# Nanobody swaps against a Pseudonocardiaceae monooxygenase

The binder covered the end of a helix, the following loop and the edge of a β-strand on its target, an antibiotic biosynthesis monooxygenase from Pseudonocardiaceae. It was a 122-residue nanobody, with CDR3 lying along that strand and CDR1 and CDR2 facing the helix.

Target sequence: MAVRMTLTMQVGTTDADEFITRCRPAADYAATVEGCLGQAITARDLADGVTEFVITSDWTDRESFHRFETSEEQDRVTAPLAALRRSARMELAEIGAQQ

Starting nanobody: QVQLVESGGGSVQAGGSLRLSCAASGSGFILGVAGWYRQAPGKQRELVAAITGDGSTKYADFVKGRFTISRDNAKNTVYLQMNSLKPEDTAVYYCKAFISRIGELLVQRAYWGQGTQVTVSS

Predicted structure:
Amino acid sequence: MAVRMTLTMQVGTTDADEFITRCRPAADYAATVEGCLGQAITARDLADGVTEFVITSDWTDRESFHRFETSEEQDRVTAPLAALRRSARMELAEIGAQQ
Amino acid sequence: QVQLVESGGGSVQAGGSLRLSCAASGSGFILGVAGWYRQAPGKQRELVAAITGDGSTKYADFVKGRFTISRDNAKNTVYLQMNSLKPEDTAVYYCKAFISRIGELLVQRAYWGQGTQVTVSS
């Protein structure tokens, strides 16, 4: 069953452009994994100088996402994000089960 | 609407070379990460090579320096140069590419071509 990862992160608004730049290597790595079906990053400004980023990625199954999530390369390409984000929350949900 | 069209497949003798091309629909889009996969009869589809928008490359272990992936961003085209071909390379080769519209934050979906047959004879 296909799955969608949703990662919600908060970043200071003055860091938002740099945060997007640091996201690109992670998005590129995900796109090289056979099971990745698509990705999206959206952003909105909240109060108090905070920008909320929502990253989604779609995967052919939970096992393909798990291999991606636990890989050493994923750890390496995402490490630079930690310096800028103030919070992170991840959700994983099955998709395509509309009927 | 986006289409990926592969070309360059065919039959060659072992030790020969082929160059595959994958062209994307031409304007208003940015070709992100792209790659080549192959599927032999009765086998799972497997990655052969991938290339990022900035030119970084990844190869499957079985390639062992025989294949080179490249891209021409002006033409939205990705190539696979295949040298020193072996009978084991016989498969349908598929292009996969992530495509986004110019000006959007990273919103990308994967598209697949219809495949091109490569046959390597002993």
């Amino acid at each position: 069953m296909a799955v969608r990862m949703t990662l919600t992160m908060q970043v200071g608004t003055t860091d938002a452009d740099e945060f997007i730049t640091r996201c690109r290597p992670a998005a590129d790595y995900a796109a090289t994994v056979e099971g990745c079906l698509g990705q999206a990053i959206t952003a909105r400004d909240l109060a108090d100088g905070v920008t909320e980023f929502v990253i989604t990625s779609d995967w052919t199954d939970r096992e393909s996402f798990h291999r991606f999530e636990t890989s050493e390369e994923q750890d390496r390409v995402t490490a630079p994000l930690a310096a800028l984000r103030r919070s992170a929350r991840m959700e994983l949900a099955e998709i395509g089960a509309q009927q | 609407q986006v289409q990926l069209v592969e070309s360059g497949g065919g039959s060659v003798q072992a030790g020969g070379s082929l160059r595959l091309s994958c062209a994307a629909s031409g304007s208003g889009f940015i070709l992100g990460v792209a790659g080549w996969y192959r599927q032999a009869p009765g086998k799972q589809r497997e990655l052969v090579a991938a290339i990022t928008g900035d030119g970084s490359t990844k190869y499957a272990d079985f390639v062992k320096g025989r294949f080179t992936i490249s891209r021409d961003n002006a033409k939205n085209t990705v190539y696979l140069q295949m040298n020193s071909l072996k009978p084991e390379d016989t498969a349908v080769y598929y292009c996969k590419a992530f495509i986004s519209r110019i000006g959007e934050l990273l919103v990308q979906r994967a598209y697949w071509g219809q495949g091109t047959q490569v046959t390597v004879s002993s």

All structures and binding outcomes here were predicted by computer, and none was measured. Each trial made one swap in the current lead, the best design up to that point. Numbering runs sequentially along each chain and follows no antibody scheme.

## K58H

The binder's Lys58, in CDR2, hydrogen-bonded to and rested against target Thr32. K58H gave a predicted loss in affinity and was dropped. No reliable pose emerged; the shorter, stiffer histidine may have fitted poorly beside Thr32.

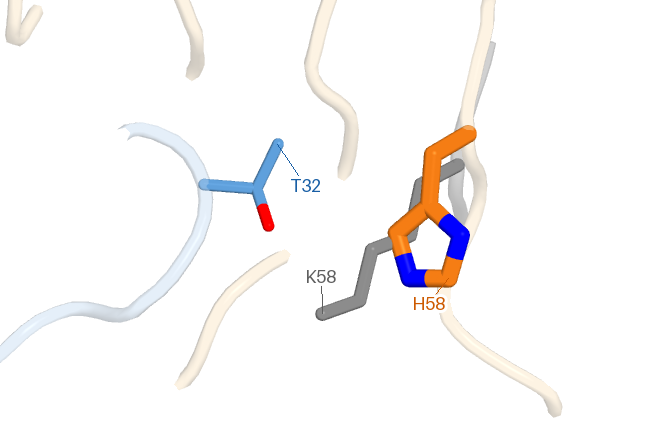
K58H beside target Thr32, with the old side chain gray, the new one orange and target residues blue. The close-ups each come from a single predicted structure, whose polar contacts are dashed; the text counts only contacts that most of the models share.

## Q108L

In CDR3, Gln108 made a backbone-to-backbone hydrogen bond with target Gln39. Against the current lead, Q108L lost heavily on predicted binding, and its placement was uncertain. Leucine has the same backbone groups, so the polar side chain probably mattered too.

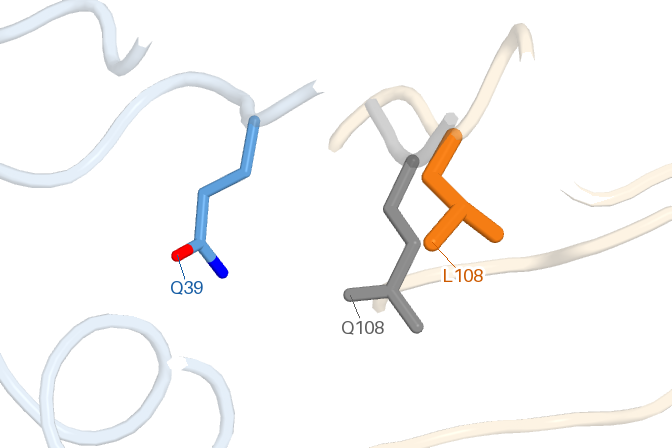
Q108L near target Gln39, with the variant laid onto the earlier design's pose.

## V33L

The binder's Val33, in CDR1, sat against Asp28 and Ala31 of the target helix. V33L was expected to weaken binding sharply. It yielded no dependable pose, perhaps because the longer leucine had too little room against the helix.

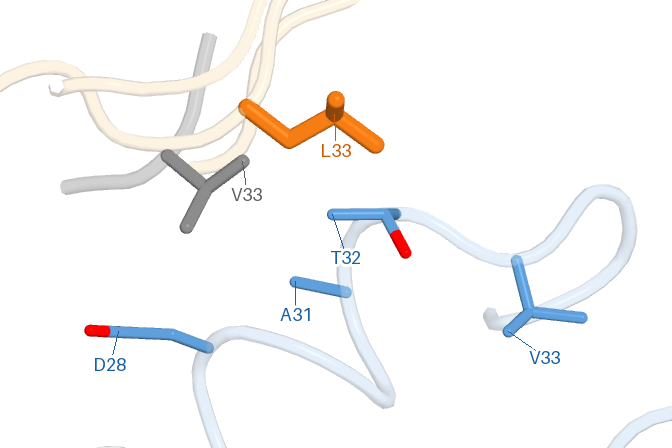
V33L with target Asp28, Ala31, Thr32 and Val33.

## R109Y

Arg109 in CDR3 touched target Gly38 and formed a salt bridge with target Asp58, while lying near the target's like-charged Arg4. The computed outcome of R109Y was negative for binding. Tyrosine kept only the Gly38 contact. Binder Leu105 picked up target Ile20, but contacts with target Thr32 and Glu34 disappeared, suggesting that the nanobody shifted without the salt bridge.

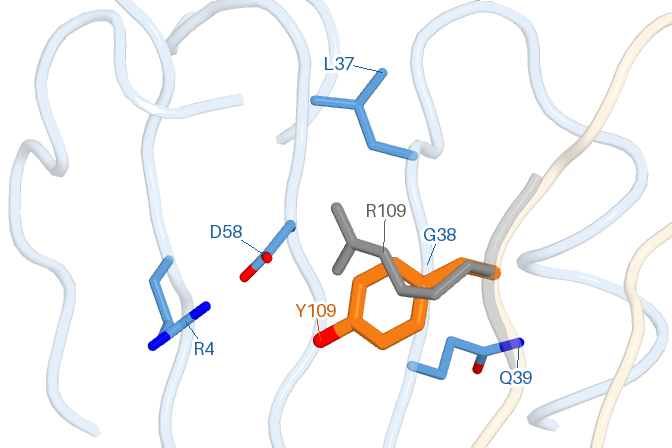
R109Y with target Arg4, Leu37, Gly38, Gln39 and Asp58.

## R101D

Arg101 in CDR3 had no lasting contact with the target. Applied to the current lead, R101D favored binding in the model and was carried forward. Aspartate made no steady contact either, so an indirect effect of charge or loop shape was only a guess.

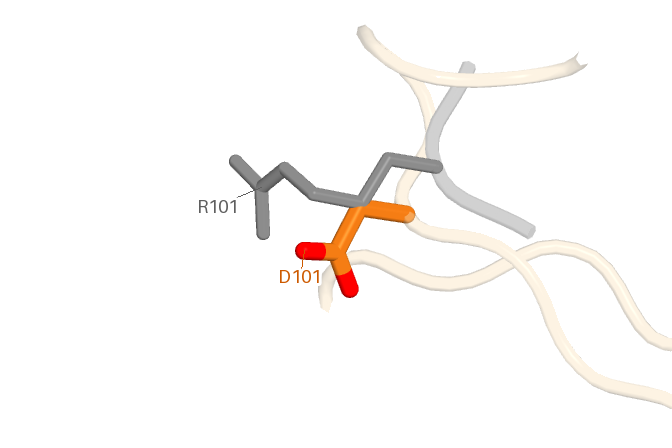
R101D, with no target residue close enough to draw.

## L106T

Leu106 in CDR3 paired its backbone with target Ile41 and leaned on that residue. L106T brought a predicted gain in affinity and joined the current lead. Threonine kept both interactions and added a side-chain hydrogen bond to the Ile41 backbone. That bond, and threonine's preference for strands, probably steadied the pairing.

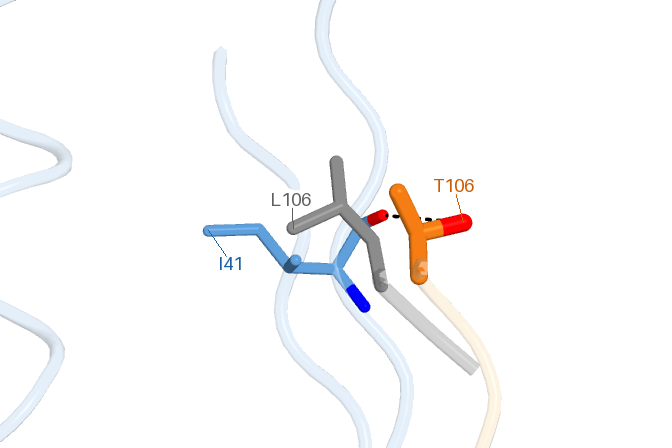
L106T beside target Ile41.

## F98Y

Phe98 in CDR3 lay on target Ala31, Cys36 and Gly38. F98Y fell far behind the current lead in predicted binding. The model could not place it convincingly, and the added hydroxyl may have lacked room or a partner on this snug patch.

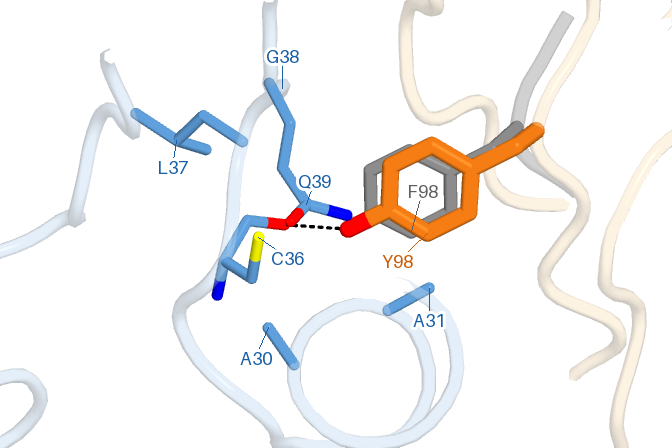
F98Y with target Ala30, Ala31 and Cys36 through Gln39.

## K58L

By this stage, binder Lys58 only grazed target Tyr29 and Thr32. K58L was expected to leave binding about unchanged and was not kept. Leucine rested on Thr32, suggesting that nonpolar contact could stand in for lysine in this design.

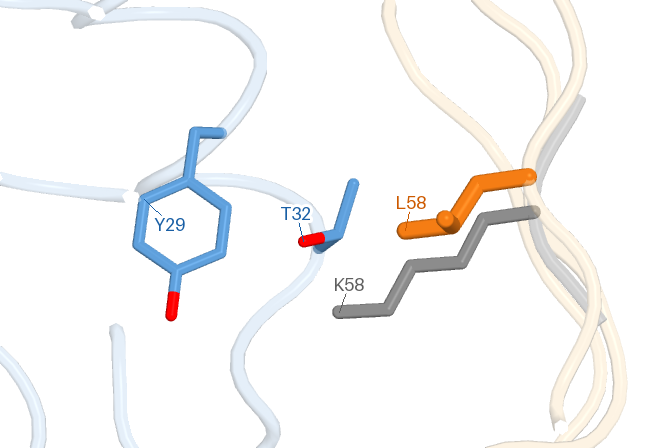
K58L near target Tyr29 and Thr32.

## T52S

Thr52 in CDR2 rested on target Asp28. The computed outcome of T52S was essentially flat, so threonine stayed. Serine only brushed Asp28, implying that the missing methyl group had contributed little.

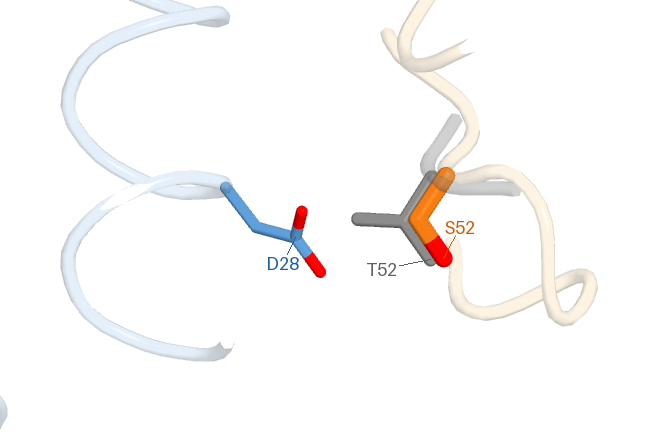
T52S beside target Asp28.

## F98W

This trial returned to binder Phe98 and its seat on target Ala31, Cys36 and Gly38. F98W strongly disfavored binding in the model and gave no trustworthy pose. Like tyrosine, tryptophan probably exceeded the space available.

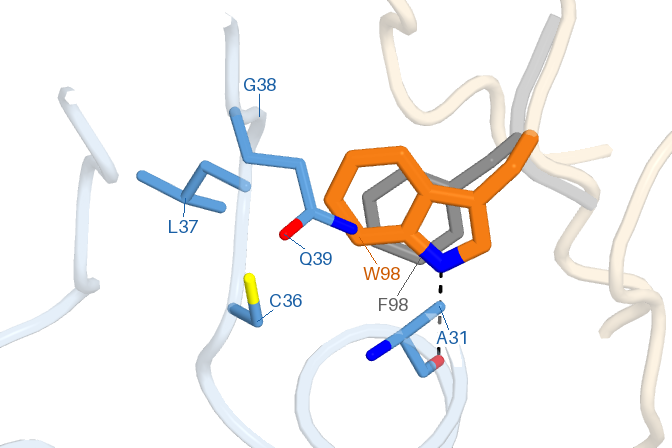
F98W with target Ala31 and Cys36 through Gln39.

## V107Y

Val107 in CDR3 touched target Ala40. V107Y showed a predicted loss in affinity and was discarded. Tyrosine reached target Gly38, Gln39 and Ala40 and hydrogen-bonded to target Asp58, but binder Thr106 lost its side-chain bond and packing with Ile41. The ring apparently won its contacts at its neighbor's expense.

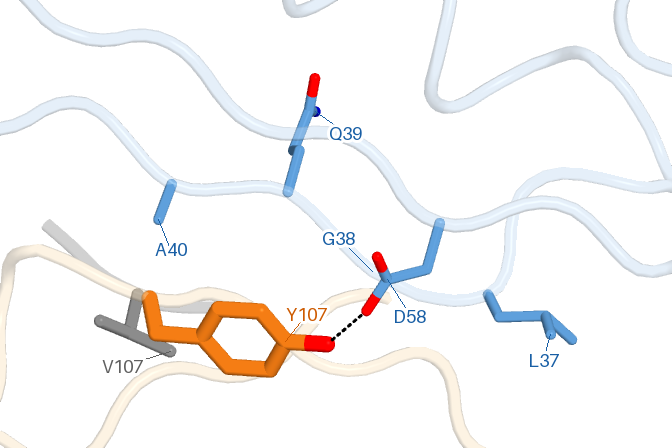
V107Y with target Leu37 through Ala40, and Asp58.

## A34V

The binder's Ala34, in CDR1, made no consistent target contact. A34V beat the current lead on predicted binding and was adopted. Valine also stayed off the target, so contacts did not explain the gain; it may have firmed up the nanobody beside its own Val33.

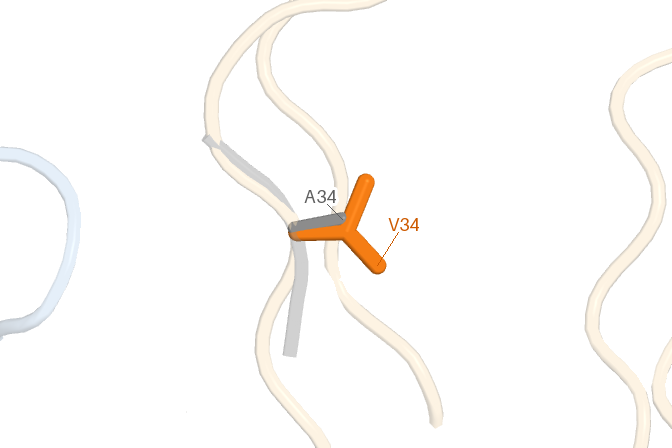
A34V, with no target residue within drawing range.

## L105P

Leu105 in CDR3 had no stable contact with the target. L105P was expected to strengthen binding and entered the current lead. Proline added no steady contact, but its ring restricts the backbone and may have preshaped the loop just before the paired strand.

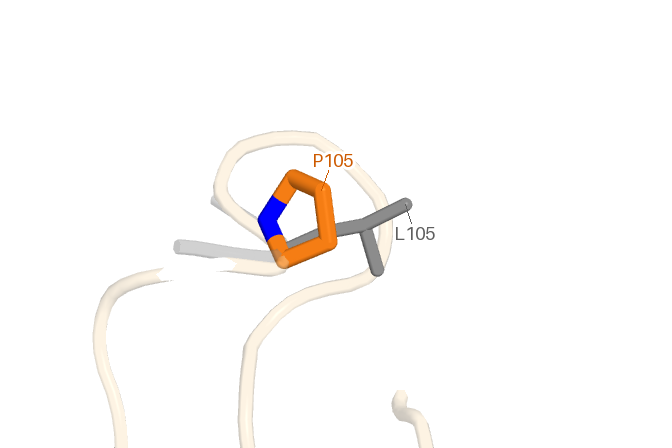
L105P, with no target residue near enough to show.

## A110Q

Ala110 in CDR3 nestled against target Leu37 and shared a backbone hydrogen bond with it. The computed outcome of A110Q was strongly negative, and it was rejected. Glutamine kept both interactions, yet binder Tyr37 and Arg45 came off target Glu34, and binder Lys96 lost its bond to target Val33. The extra bulk may have levered the nanobody away from that loop.

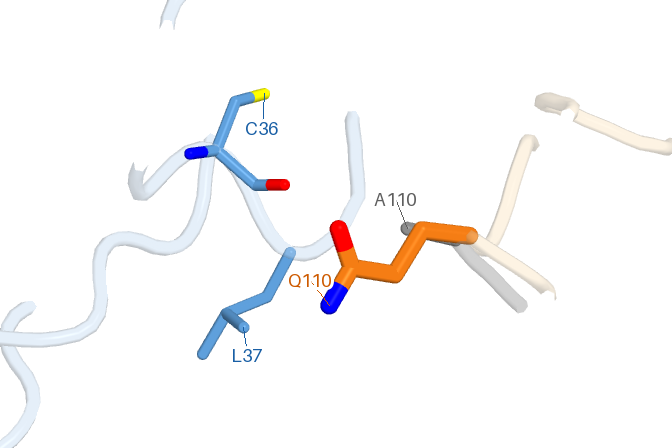
A110Q beside target Cys36 and Leu37.

## V107I

Binder Val107, still resting on target Ala40, was swapped again. V107I was roughly binding-neutral in the model, so valine stayed. Isoleucine touched the same residue, and its extra carbon seemed small enough to be tolerated.

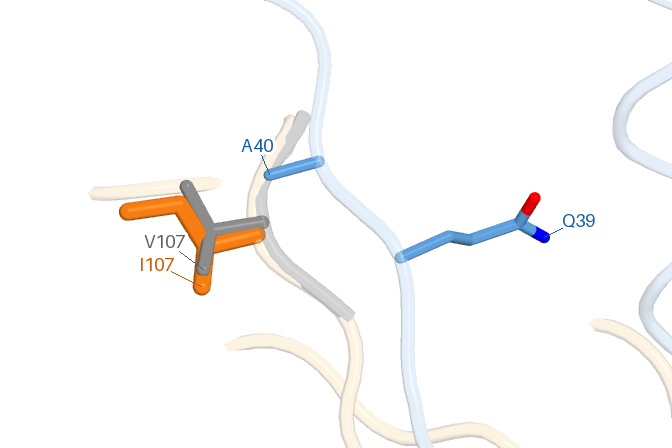
V107I near target Gln39 and Ala40.

## F98I

Binder Phe98 still covered target Ala31, Cys36 and Gly38. F98I produced a large predicted loss in affinity and was dropped. Isoleucine reached only Ala31, and new packing between binder Gln108 and target Gln39 did not compensate. With larger rings also faring badly, the patch seemed to require phenylalanine's size and flat shape.

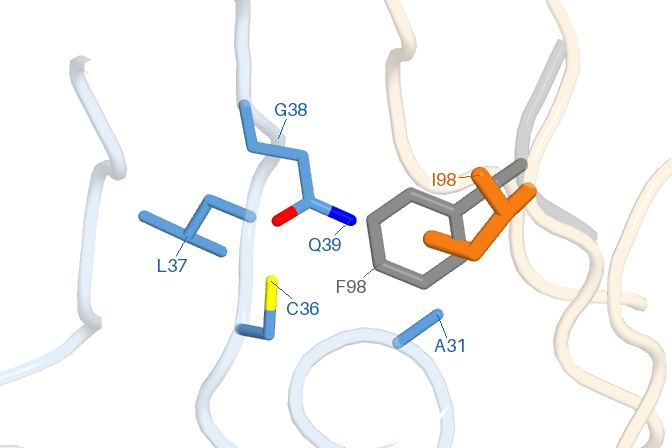
F98I with target Ala31 and Cys36 through Gln39.

## K96S

Lys96 in CDR3 hydrogen-bonded to the backbone of target Val33, Glu34 and Cys36. K96S lost to the current lead by a wide margin in predicted binding. Serine held no steady contact, and binder Tyr37, Arg45 and Trp112 all stopped packing on Glu34. Lysine's long reach and charged amine had probably anchored this loop through its carbonyl oxygens.

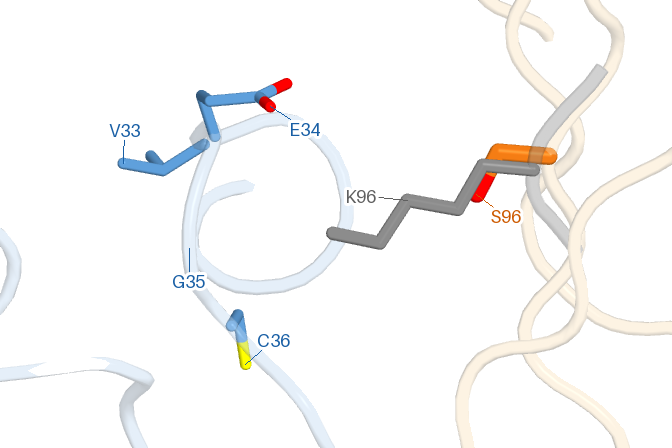
K96S with target Val33, Glu34, Gly35 and Cys36.

## A34V + R101D + L105P + L106T

The best design carried these four swaps. Its predicted binding was far better than the starting nanobody's, and its interface was modelled with confidence.

Final nanobody: QVQLVESGGGSVQAGGSLRLSCAASGSGFILGVVGWYRQAPGKQRELVAAITGDGSTKYADFVKGRFTISRDNAKNTVYLQMNSLKPEDTAVYYCKAFISDIGEPTVQRAYWGQGTQVTVSS

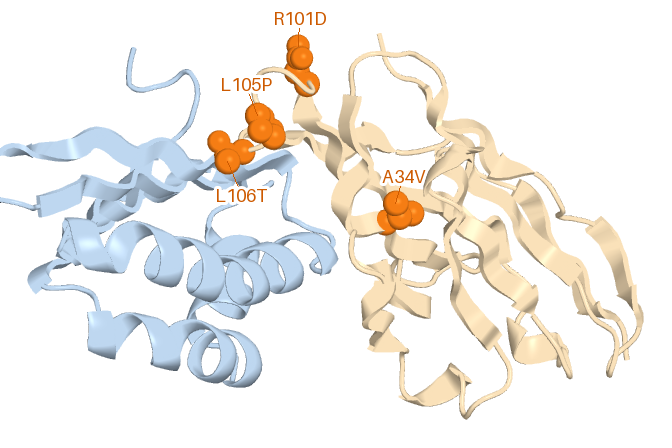
The final complex, with the target pale blue, the binder pale orange and the changed side chains as orange spheres.

## What the predictions favored

Along the target's strand, the predictions favored CDR3 backbone pairing: Thr106 with target Ile41, Gln108 with Gln39, and Ala110 with Leu37. The preferred binder side chains were threonine at 106, valine or isoleucine at 107, polar glutamine at 108 and small alanine at 110. Arginine outranked tyrosine at 109, although its salt bridge was absent from the final model.

At the target's loop and helix, the models favored binder Lys96 bonding to the loop backbone, Phe98 covering Ala31, Cys36 and Gly38, and compact Val33 against the helix. Framework Tyr37, Arg45 and Trp112 surrounded target Glu34, with Arg45 forming a salt bridge. In CDR2, serine was tolerated at 52 and leucine at 58, though histidine at 58 was disfavored. Away from direct contact, the binder's Val34, Asp101 and Pro105 each improved predicted binding.

The predictions argued against shortening binder Lys96, replacing Phe98, putting leucine at 108, or adding substantial bulk at 33, 107 or 110, even where a larger side chain made more contacts of its own.